The target was a PRC-barrel domain-containing protein from Archaeoglobi, possibly a single domain of it: MEMICKFVVKDGKIIGESIDVFENNLIVKSGSDFIGIPLESVVEVDKERITVKDFDESLAKEVGKKWMVEKSKPVSLEELEKMGL

The starting binder was an antibody Fv, with a heavy chain (HC) and a light chain (LC): VH: DVQLQESGPSLVKPSQTLSLTCSVTGDPETIFLWSWIRKFPGNRLEYMGYVDFDGDTDYNPSLKSRISITRDTSKNQYYLDLNSVTTEDTATYYCANDFFRYWGQGTLVTVSA VL: DIVLTQSPATLSVTPGNSVSLSCRASQSVAKFLHWYQQKSHESPRLLIKYGNMTKSGIPSRFRGRGRGTRFRLSINSVETEDFGMYFCQQDGVLPDTFGGGTKLEIK

Here is the predicted structure of the unmutated complex.
């Protein structure tokens, strides 16, 4: 089941959209913020939604920051050309 | 399906406040995030800001002193107020929701004396 | 602010041919680049999210690629209903910004 580009739902409310899986966390874009929700907190995955149970919000924000650092690392022009971009 | 419709005046005088309403119809499951975007003559698009389900906002810094985005969840309506408009604010205004998955049809607002 | 530079500004094509539209970001936006189509007198329509994820209901002739600063939208075998404006948009670095657009027109 695809884990990316789905609405992430907690307590019947959409809290963001799934954008990546990183170090056993679901990365969720919530407005301008990024958070990482442990995969163990995922309760259900369907075609358009991922339902999560409660998670540590402070830790989730820390995971989101770590993910941003890892994904924002510079990609050289040489590397982009090797990817055919 | 969710449908969005902008409404409000098509003509606003300089120095006034531009006020628009976005009405949502259809069968939305959960409203998360509501955005306003505008398209200037010449096809340049500008993100204006959003309000989320908690009422928290994020505004484009270029508009921050003049913009207010609010919501009334009981009416499924979202509002844009842009203060102290000039002719440079003439644009087609769009509401959009949930990471720009759904867009309204747009409403042209002309700012003219 | 992140500047998204789309090229070419205008692309003339005969239906049946394939095209590739470019969007380049002034700094990395990771995979947070999205593509929209806007036909005359219509609202924007989301085609592709996160560089390469085609939205449900979008024809398979539309494909996206890219990461970081370089992104492309390909349209395989252009159909007459495909003519219009194409915009890229990023939401990886605040504030969200849009490219200047590529006009796809009949040759």
């Amino acid at each position: 089941m695809e884990m990316i580009c789905k609405f992430v739902v907690k307590d019947g409310k959409i809290i963001g959209e799934s954008i990546d899986v990183f170090e056993n966390n679901l990365i969720v874009k919530s407005g301008s913020d990024f958070i990482g929700i442990p995969l163990e907190s995922v309760v259900e995955v369907d075609k358009e939604r991922i339902t999560v149970k409660d998670f540590d919000e402070s830790l989730a924000k820390e995971v989101g920051k770590k993910w941003m650092v890892e994904k924002s690392k510079p990609v050289s022009l040489e590397e982009l050309e090797k990817m055919g971009l | 399906d969710v449908q969005l419709q902008e409404s409000g005046p098509s003509l606003v005088k300089p120095s006034q406040t531009l006020s628009l309403t976005c009405s949502v119809t259809g069968d939305p499951e959960t409203i998360f995030l509501w955005s306003w975007i505008r398209k200037f003559p010449g096809n340049r698009l500008e993100y204006m800001g959003y309000v989320d389900f908690d009422g928290d906002t994020d505004y484009n810094p270029s508009l921050k002193s003049r913009i207010s985005i609010t919501r009334d969840t009981s009416k499924n309506q979202y509002y844009l107020d842009l203060n102290s408009v000039t002719t440079e604010d003439t644009a087609t205004y769009y509401c959009a929701n949930d990471f720009f998955r759904y867009w309204g049809q747009g409403t042209l607002v002309t700012v003219s004396a | 602010d992140i500047v998204l530079t789309q090229s070419p500004a205008t692309l003339s094509v005969t239906p049946g041919n394939s095209v590739s539209l470019s969007c380049r970001a002034s700094q990395s936006v990771a995979k947070f680049l999205h593509w929209y189509q806007q036909k005359s007198h219509e609202s924007p329509r989301l085609l592709i999210k996160y560089g390469n994820m085609t939205k449900s209901g979008i024809p398979s002739r539309f494909r996206g690629r890219g990461r970081g600063t370089r992104f492309r939208l390909s349209i395989n075998s252009v159909e007459t209903e495909d003519f219009g404006m194409y915009f890229c948009q990023q939401d990886g670095v605040l504030p969200d910004t849009f490219g200047g657009g590529t006009k796809l027109e009949i040759k």

Residues are numbered sequentially along each chain, without an antibody numbering scheme. Binder residues carry HC or LC, and all others belong to the target. Nothing was measured here: every structure and every effect on binding came from computational prediction.

The site centred on target strands bearing C5, F7, I14, E17, I19, K29 and F34, together with a loop at G31 and S32. Helical W67 and the tail ending at L85 extended it. The HC lay toward F7 and I14, the LC lay toward C5, W67 and the tail, and both reached E17. Each candidate was built on the current lead, meaning the best design so far, and compared with it.

The first candidate combined LC K49H, in the framework, with LC Y50I, in CDR-L2. Relative to the starting design, it was predicted to bind worse. LC K49 had lain against C5 and formed a salt bridge with E17, while LC Y50 had covered C5, E17 and I19 and hydrogen-bonded to E17. The candidate could not be placed reliably on the target. Histidine is shorter than lysine and mostly neutral, and isoleucine lacks a ring, so either edit could have been responsible.

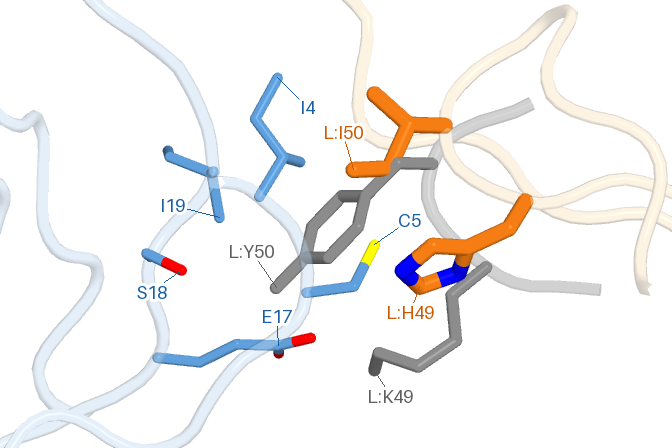
LC K49H and LC Y50I near C5, E17 and I19, with old side chains in gray, new ones in orange and target residues in blue. These views use one predicted model apiece and draw its polar contacts as dashes; the description keeps to bonds found in a majority of the models.

HC F32Y, in CDR-H1, left predicted affinity essentially unchanged. The phenylalanine had rested on I14, I15, G16 and S30. Tyrosine kept I14 and G16, and elsewhere LC F32 lost touch with F34. The added hydroxyl found no hydrogen-bond partner on the target, and the starting design remained the lead.

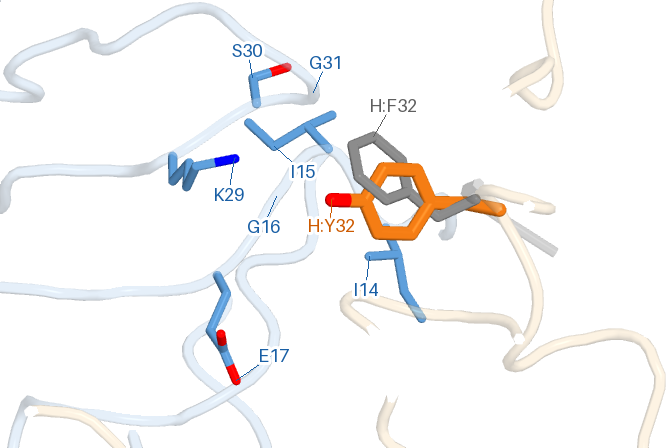
HC F32Y beside I14, I15, G16 and S30.

Between the current lead and the LC Y50F candidate, neither was clearly the better predicted binder. Removing the hydroxyl removed its hydrogen bond to E17, and LC R65 also lost its bond to the M83 backbone. The ring still covered C5, E17 and I19, which suggested that packing mattered more here than the hydrogen bond.

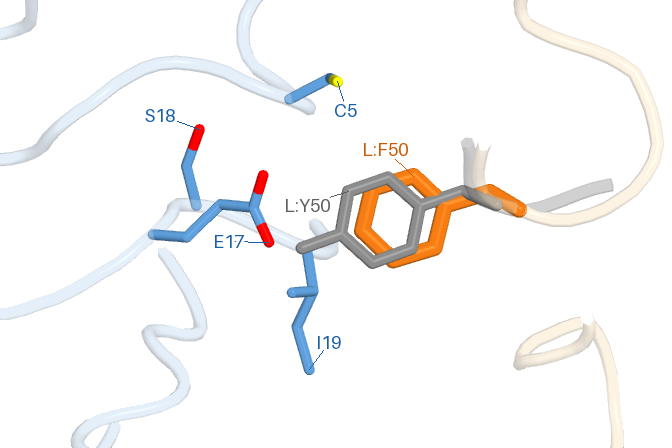
LC Y50F beside C5, E17 and I19.

The candidate pairing HC F32Y with LC Y50A behaved in the model as a compromised binder. No dependable binding geometry emerged. Because HC F32Y alone had been tolerated, the likelier cause was the alanine, whose methyl group could hardly replace a ring spanning C5, E17 and I19.

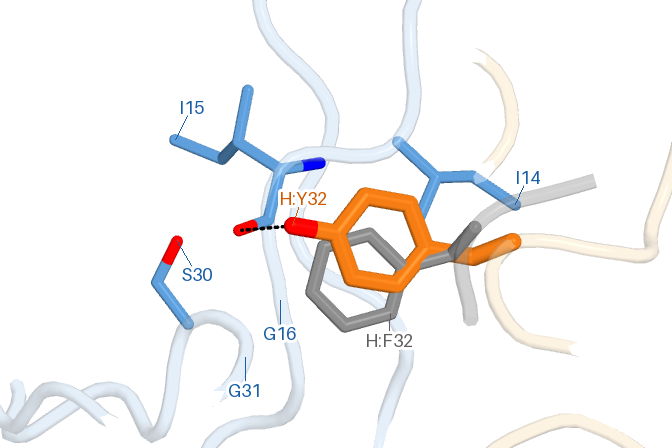
HC F32Y, one edit of the pair, near I14, G16 and S30.

Following HC E29Y and HC F32W, both in CDR-H1, the target was expected to be bound about as well as by the current lead. HC Y29 exchanged a salt bridge with R49 for packing against V9, G12, I14 and R49. HC W32 kept the phenylalanine's contacts and added G31. The larger rings fitted, but the wider contact brought no net gain, and the pair was not kept.

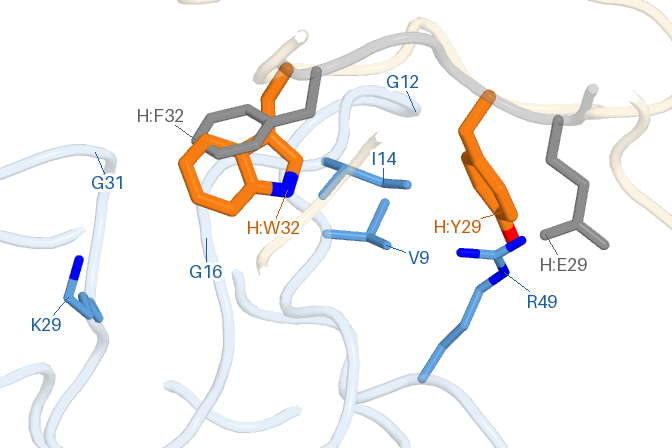
HC E29Y and HC F32W near V9, I14, G31 and R49.

Relative to the current lead, the candidate with HC R101Y, in CDR-H3, and LC F32R, in CDR-L1, was predicted to bind worse. HC R101 had rested on F7 and paired with E17, and LC F32 had occupied a hydrophobic patch of I19, F34 and W67. The new binding arrangement was too uncertain to read. One edit removed a charge partner and the other brought a charge to a nonpolar patch, so both were plausible causes.

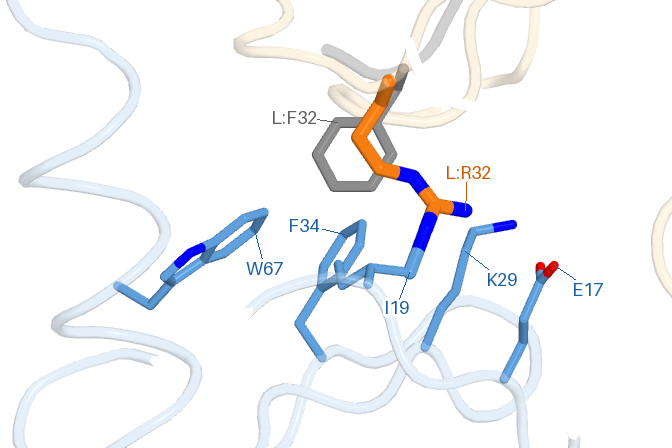
LC F32R, one edit of the pair, near I19, F34 and W67.

With LC K55M, in CDR-L2, predicted affinity improved. The lysine had made no consistent contact with the target, whereas methionine settled against C5. A flexible, nonpolar side chain suits cysteine, and it probably extended the cover already provided by LC K49 and LC Y50. This candidate became the current lead.

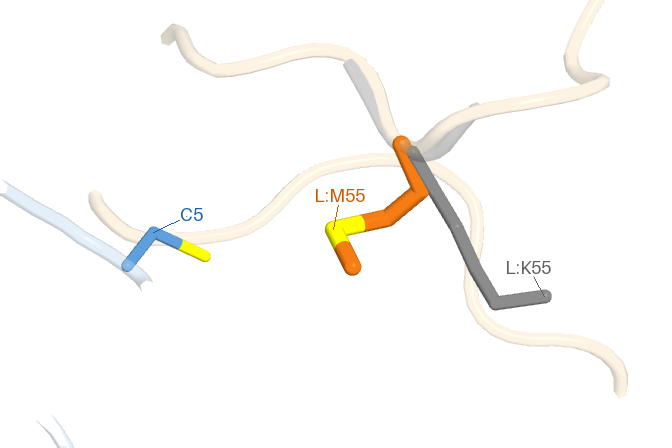
LC K55M beside C5.

The next candidate carried HC E29Q and, in CDR-H2, HC F53L. The prediction favored neither it nor the current lead. Glutamine gave up the salt bridge and only grazed I14 and R49, while leucine lost the ring's packing on K13 and just brushed I14. Both old contacts appeared dispensable, although the lead stayed as it was.

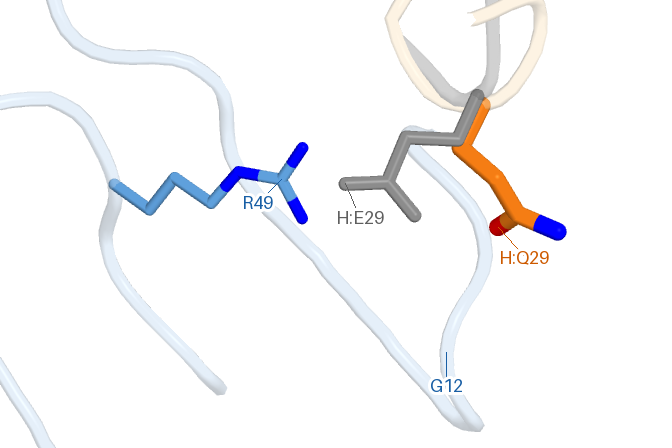
HC E29Q, one edit of the pair, near G12 and R49.

LC Y50M gave what was modelled as a weaker binder. Methionine held on to I19 but lost C5 and E17. Elsewhere, LC K31 lost its salt bridge with D20 and its bond to the I19 backbone, and HC Y50 lost a hydrogen bond to S32. Since phenylalanine had been tolerated, the position seemed to need a broad, flat ring, with hydrophobicity alone falling short.

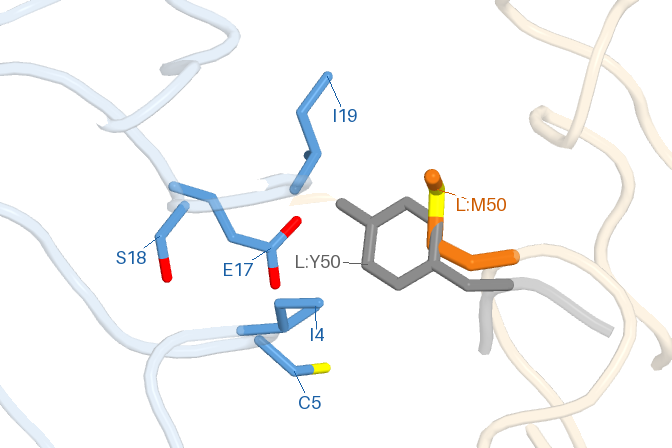
LC Y50M beside C5, E17 and I19.

After HC R101I, the target was predicted to be bound far worse than by the current lead. In the lead, this arginine hydrogen-bonded to the C5 backbone, lay against F7 and formed a salt bridge with E17. With isoleucine, no trustworthy complex was obtained. A short, branched hydrocarbon offers neither the reach nor the polar groups of arginine, and this single edit pointed to HC R101 as an anchor.

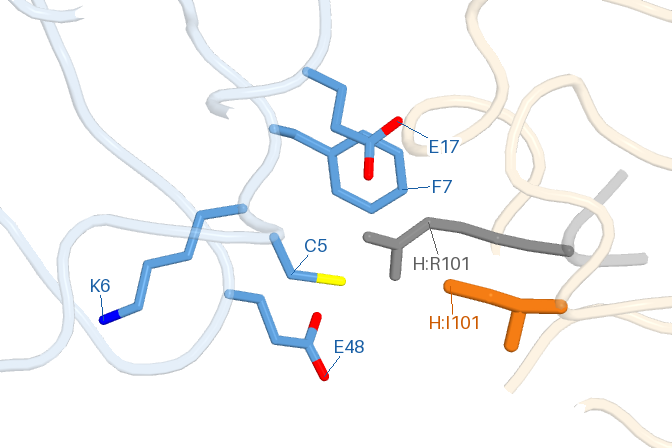
HC R101I near C5, F7 and E17.

Compared with the current lead, the LC M55N candidate was expected to bind worse. Asparagine, shorter and more polar than methionine, made no lasting contact with C5 or any other target residue. Together with the original lysine, it supported the inference that nonpolar contact with C5 was what helped at this position.

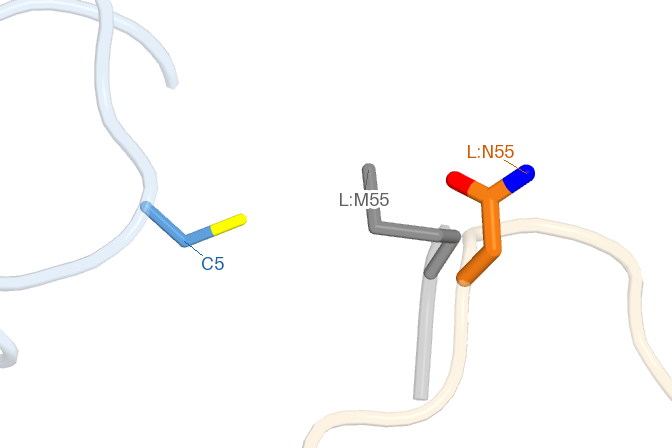
LC M55N beside C5.

Computed affinity after LC S56Q, one position further along CDR-L2, was about the same. Serine had not engaged the target, and the longer glutamine only skimmed K47. The position apparently lay at the rim, where a polar side chain could stay mostly in water. The edit was not carried forward.

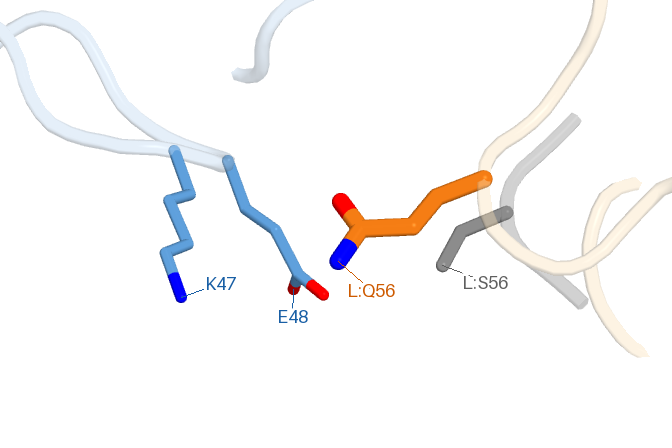
LC S56Q near K47 and E48.

Of the current lead and a candidate joining LC F32L with LC D96W, in CDR-L3, the better predicted binder was the candidate. At LC position 32, phenylalanine had contacted I19 and W67, and leucine now contacted F34 and W67, keeping that patch nonpolar. LC D96 had made no steady contact, whereas tryptophan reached S32.

The surroundings shifted too. HC F32 and HC Y102 gained F7, and HC F99 gained G31. Meanwhile, HC F32 lost I15, HC F99 lost G16, and LC R70 lost its bond to the L85 backbone. The gain may have come from a better overall fit and could not be assigned to either edit. Both passed into the new lead.

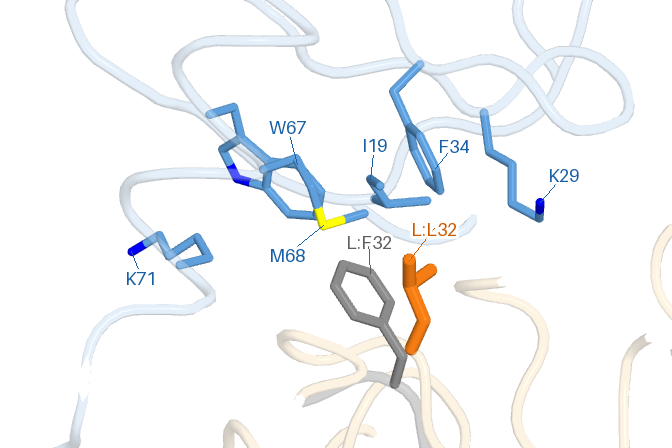
LC F32L, one edit of the pair, near I19, F34 and W67.

The candidate with HC D98H and HC F99D, both in CDR-H3, behaved in the model as a poorer binder. Histidine kept the contact with F7. HC F99, however, had covered E17, K29 and G31, and aspartate replaced that packing with a negative charge close to E17. Repulsion was a likely contributor, though the edits were not separated. LC D91 gained a salt bridge with K29 and LC L32 also reached that lysine, but HC R101 and HC Y102 lost F7, and LC Y50 lost its packing on E17.

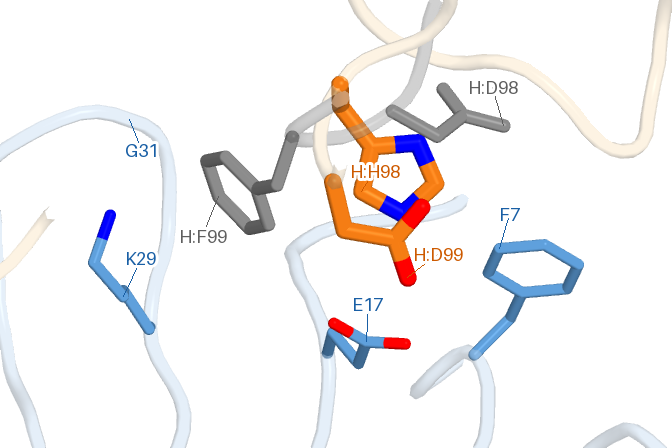
HC D98H and HC F99D near F7, E17, K29 and G31.

Following HC F99R and HC R101K, the target was expected to be bound less well than by the current lead. HC R99 took over the old arginine's contacts with the C5 backbone, F7 and E17, and added a salt bridge with E48. HC K101 no longer engaged the target. The ring's cover of K29 and G31 was gone, and HC Y50 lost G31 and its bond to the S32 backbone. Relocating the arginine apparently did not match having both arginine and ring in their original places.

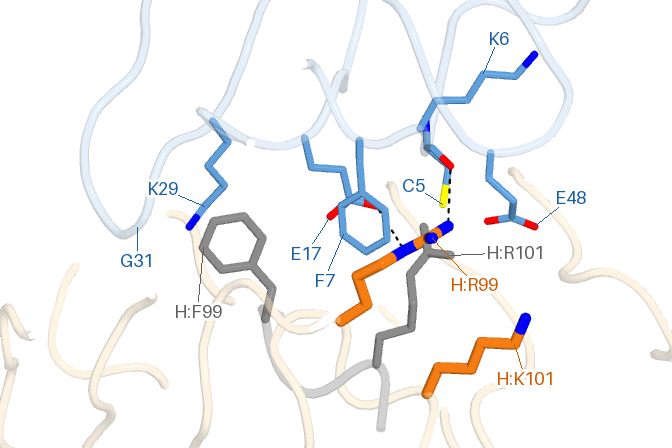
HC F99R and HC R101K near C5, F7, E17, K29 and E48.

Relative to the current lead, the candidate with LC G92F, in CDR-L3, was predicted to bind better. Glycine had scarcely reached F34 and M68. Phenylalanine packed against both, as well as W67, K71 and S72, apparently filling a largely nonpolar space between strand and helix. LC S28 gained a hydrogen bond to the K71 backbone and LC R70 regained its bond to L85, while HC D98 and HC Y102 lost F7 and LC K31 lost its bond to I19. The edit was kept.

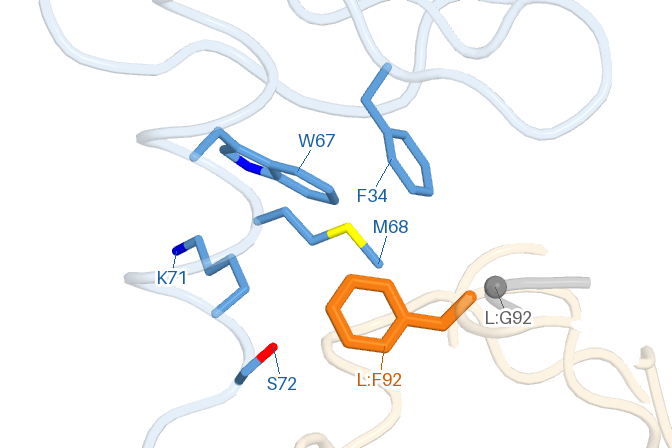
LC G92F among F34, W67, M68, K71 and S72.

That candidate was the best design overall, carrying LC K55M, LC F32L, LC D96W and LC G92F with an unchanged HC. It was predicted to bind far better than the start, with a confidently modelled interface.

Its sequence was: VH: DVQLQESGPSLVKPSQTLSLTCSVTGDPETIFLWSWIRKFPGNRLEYMGYVDFDGDTDYNPSLKSRISITRDTSKNQYYLDLNSVTTEDTATYYCANDFFRYWGQGTLVTVSA VL: DIVLTQSPATLSVTPGNSVSLSCRASQSVAKLLHWYQQKSHESPRLLIKYGNMTMSGIPSRFRGRGRGTRFRLSINSVETEDFGMYFCQQDFVLPWTFGGGTKLEIK

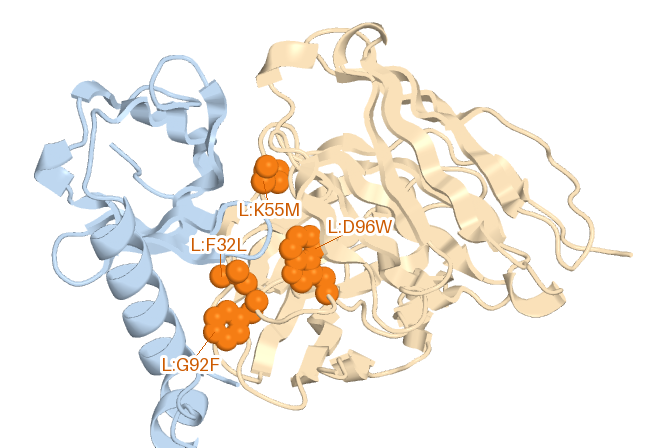
The final complex, with the target in pale blue, the binder in pale orange and side chains that differ from the start as orange spheres.

For this target, the predictions favored a core built around C5, F7 and E17. It called for arginine at HC 101 and an aromatic ring at LC 50, where the hydroxyl was optional. Phenylalanine at HC 99 and lysine at LC 49 also looked worth keeping, although they were changed only in pairs. Around that core, the predictions favored added nonpolar contact: methionine at LC 55 against C5, phenylalanine at LC 92 against F34 and the W67 helix, and the combination of leucine at LC 32 with tryptophan at LC 96.

HC 32 accepted each aromatic side chain tried, and edits at HC 29, HC 53 and LC 56 made little net difference. The predictions argued against replacing the HC 101 arginine, removing the LC 50 ring or putting a polar residue at LC 55. More tentatively, they also argued against placing an acid beside E17 or a charge on the patch formed by I19, F34 and W67.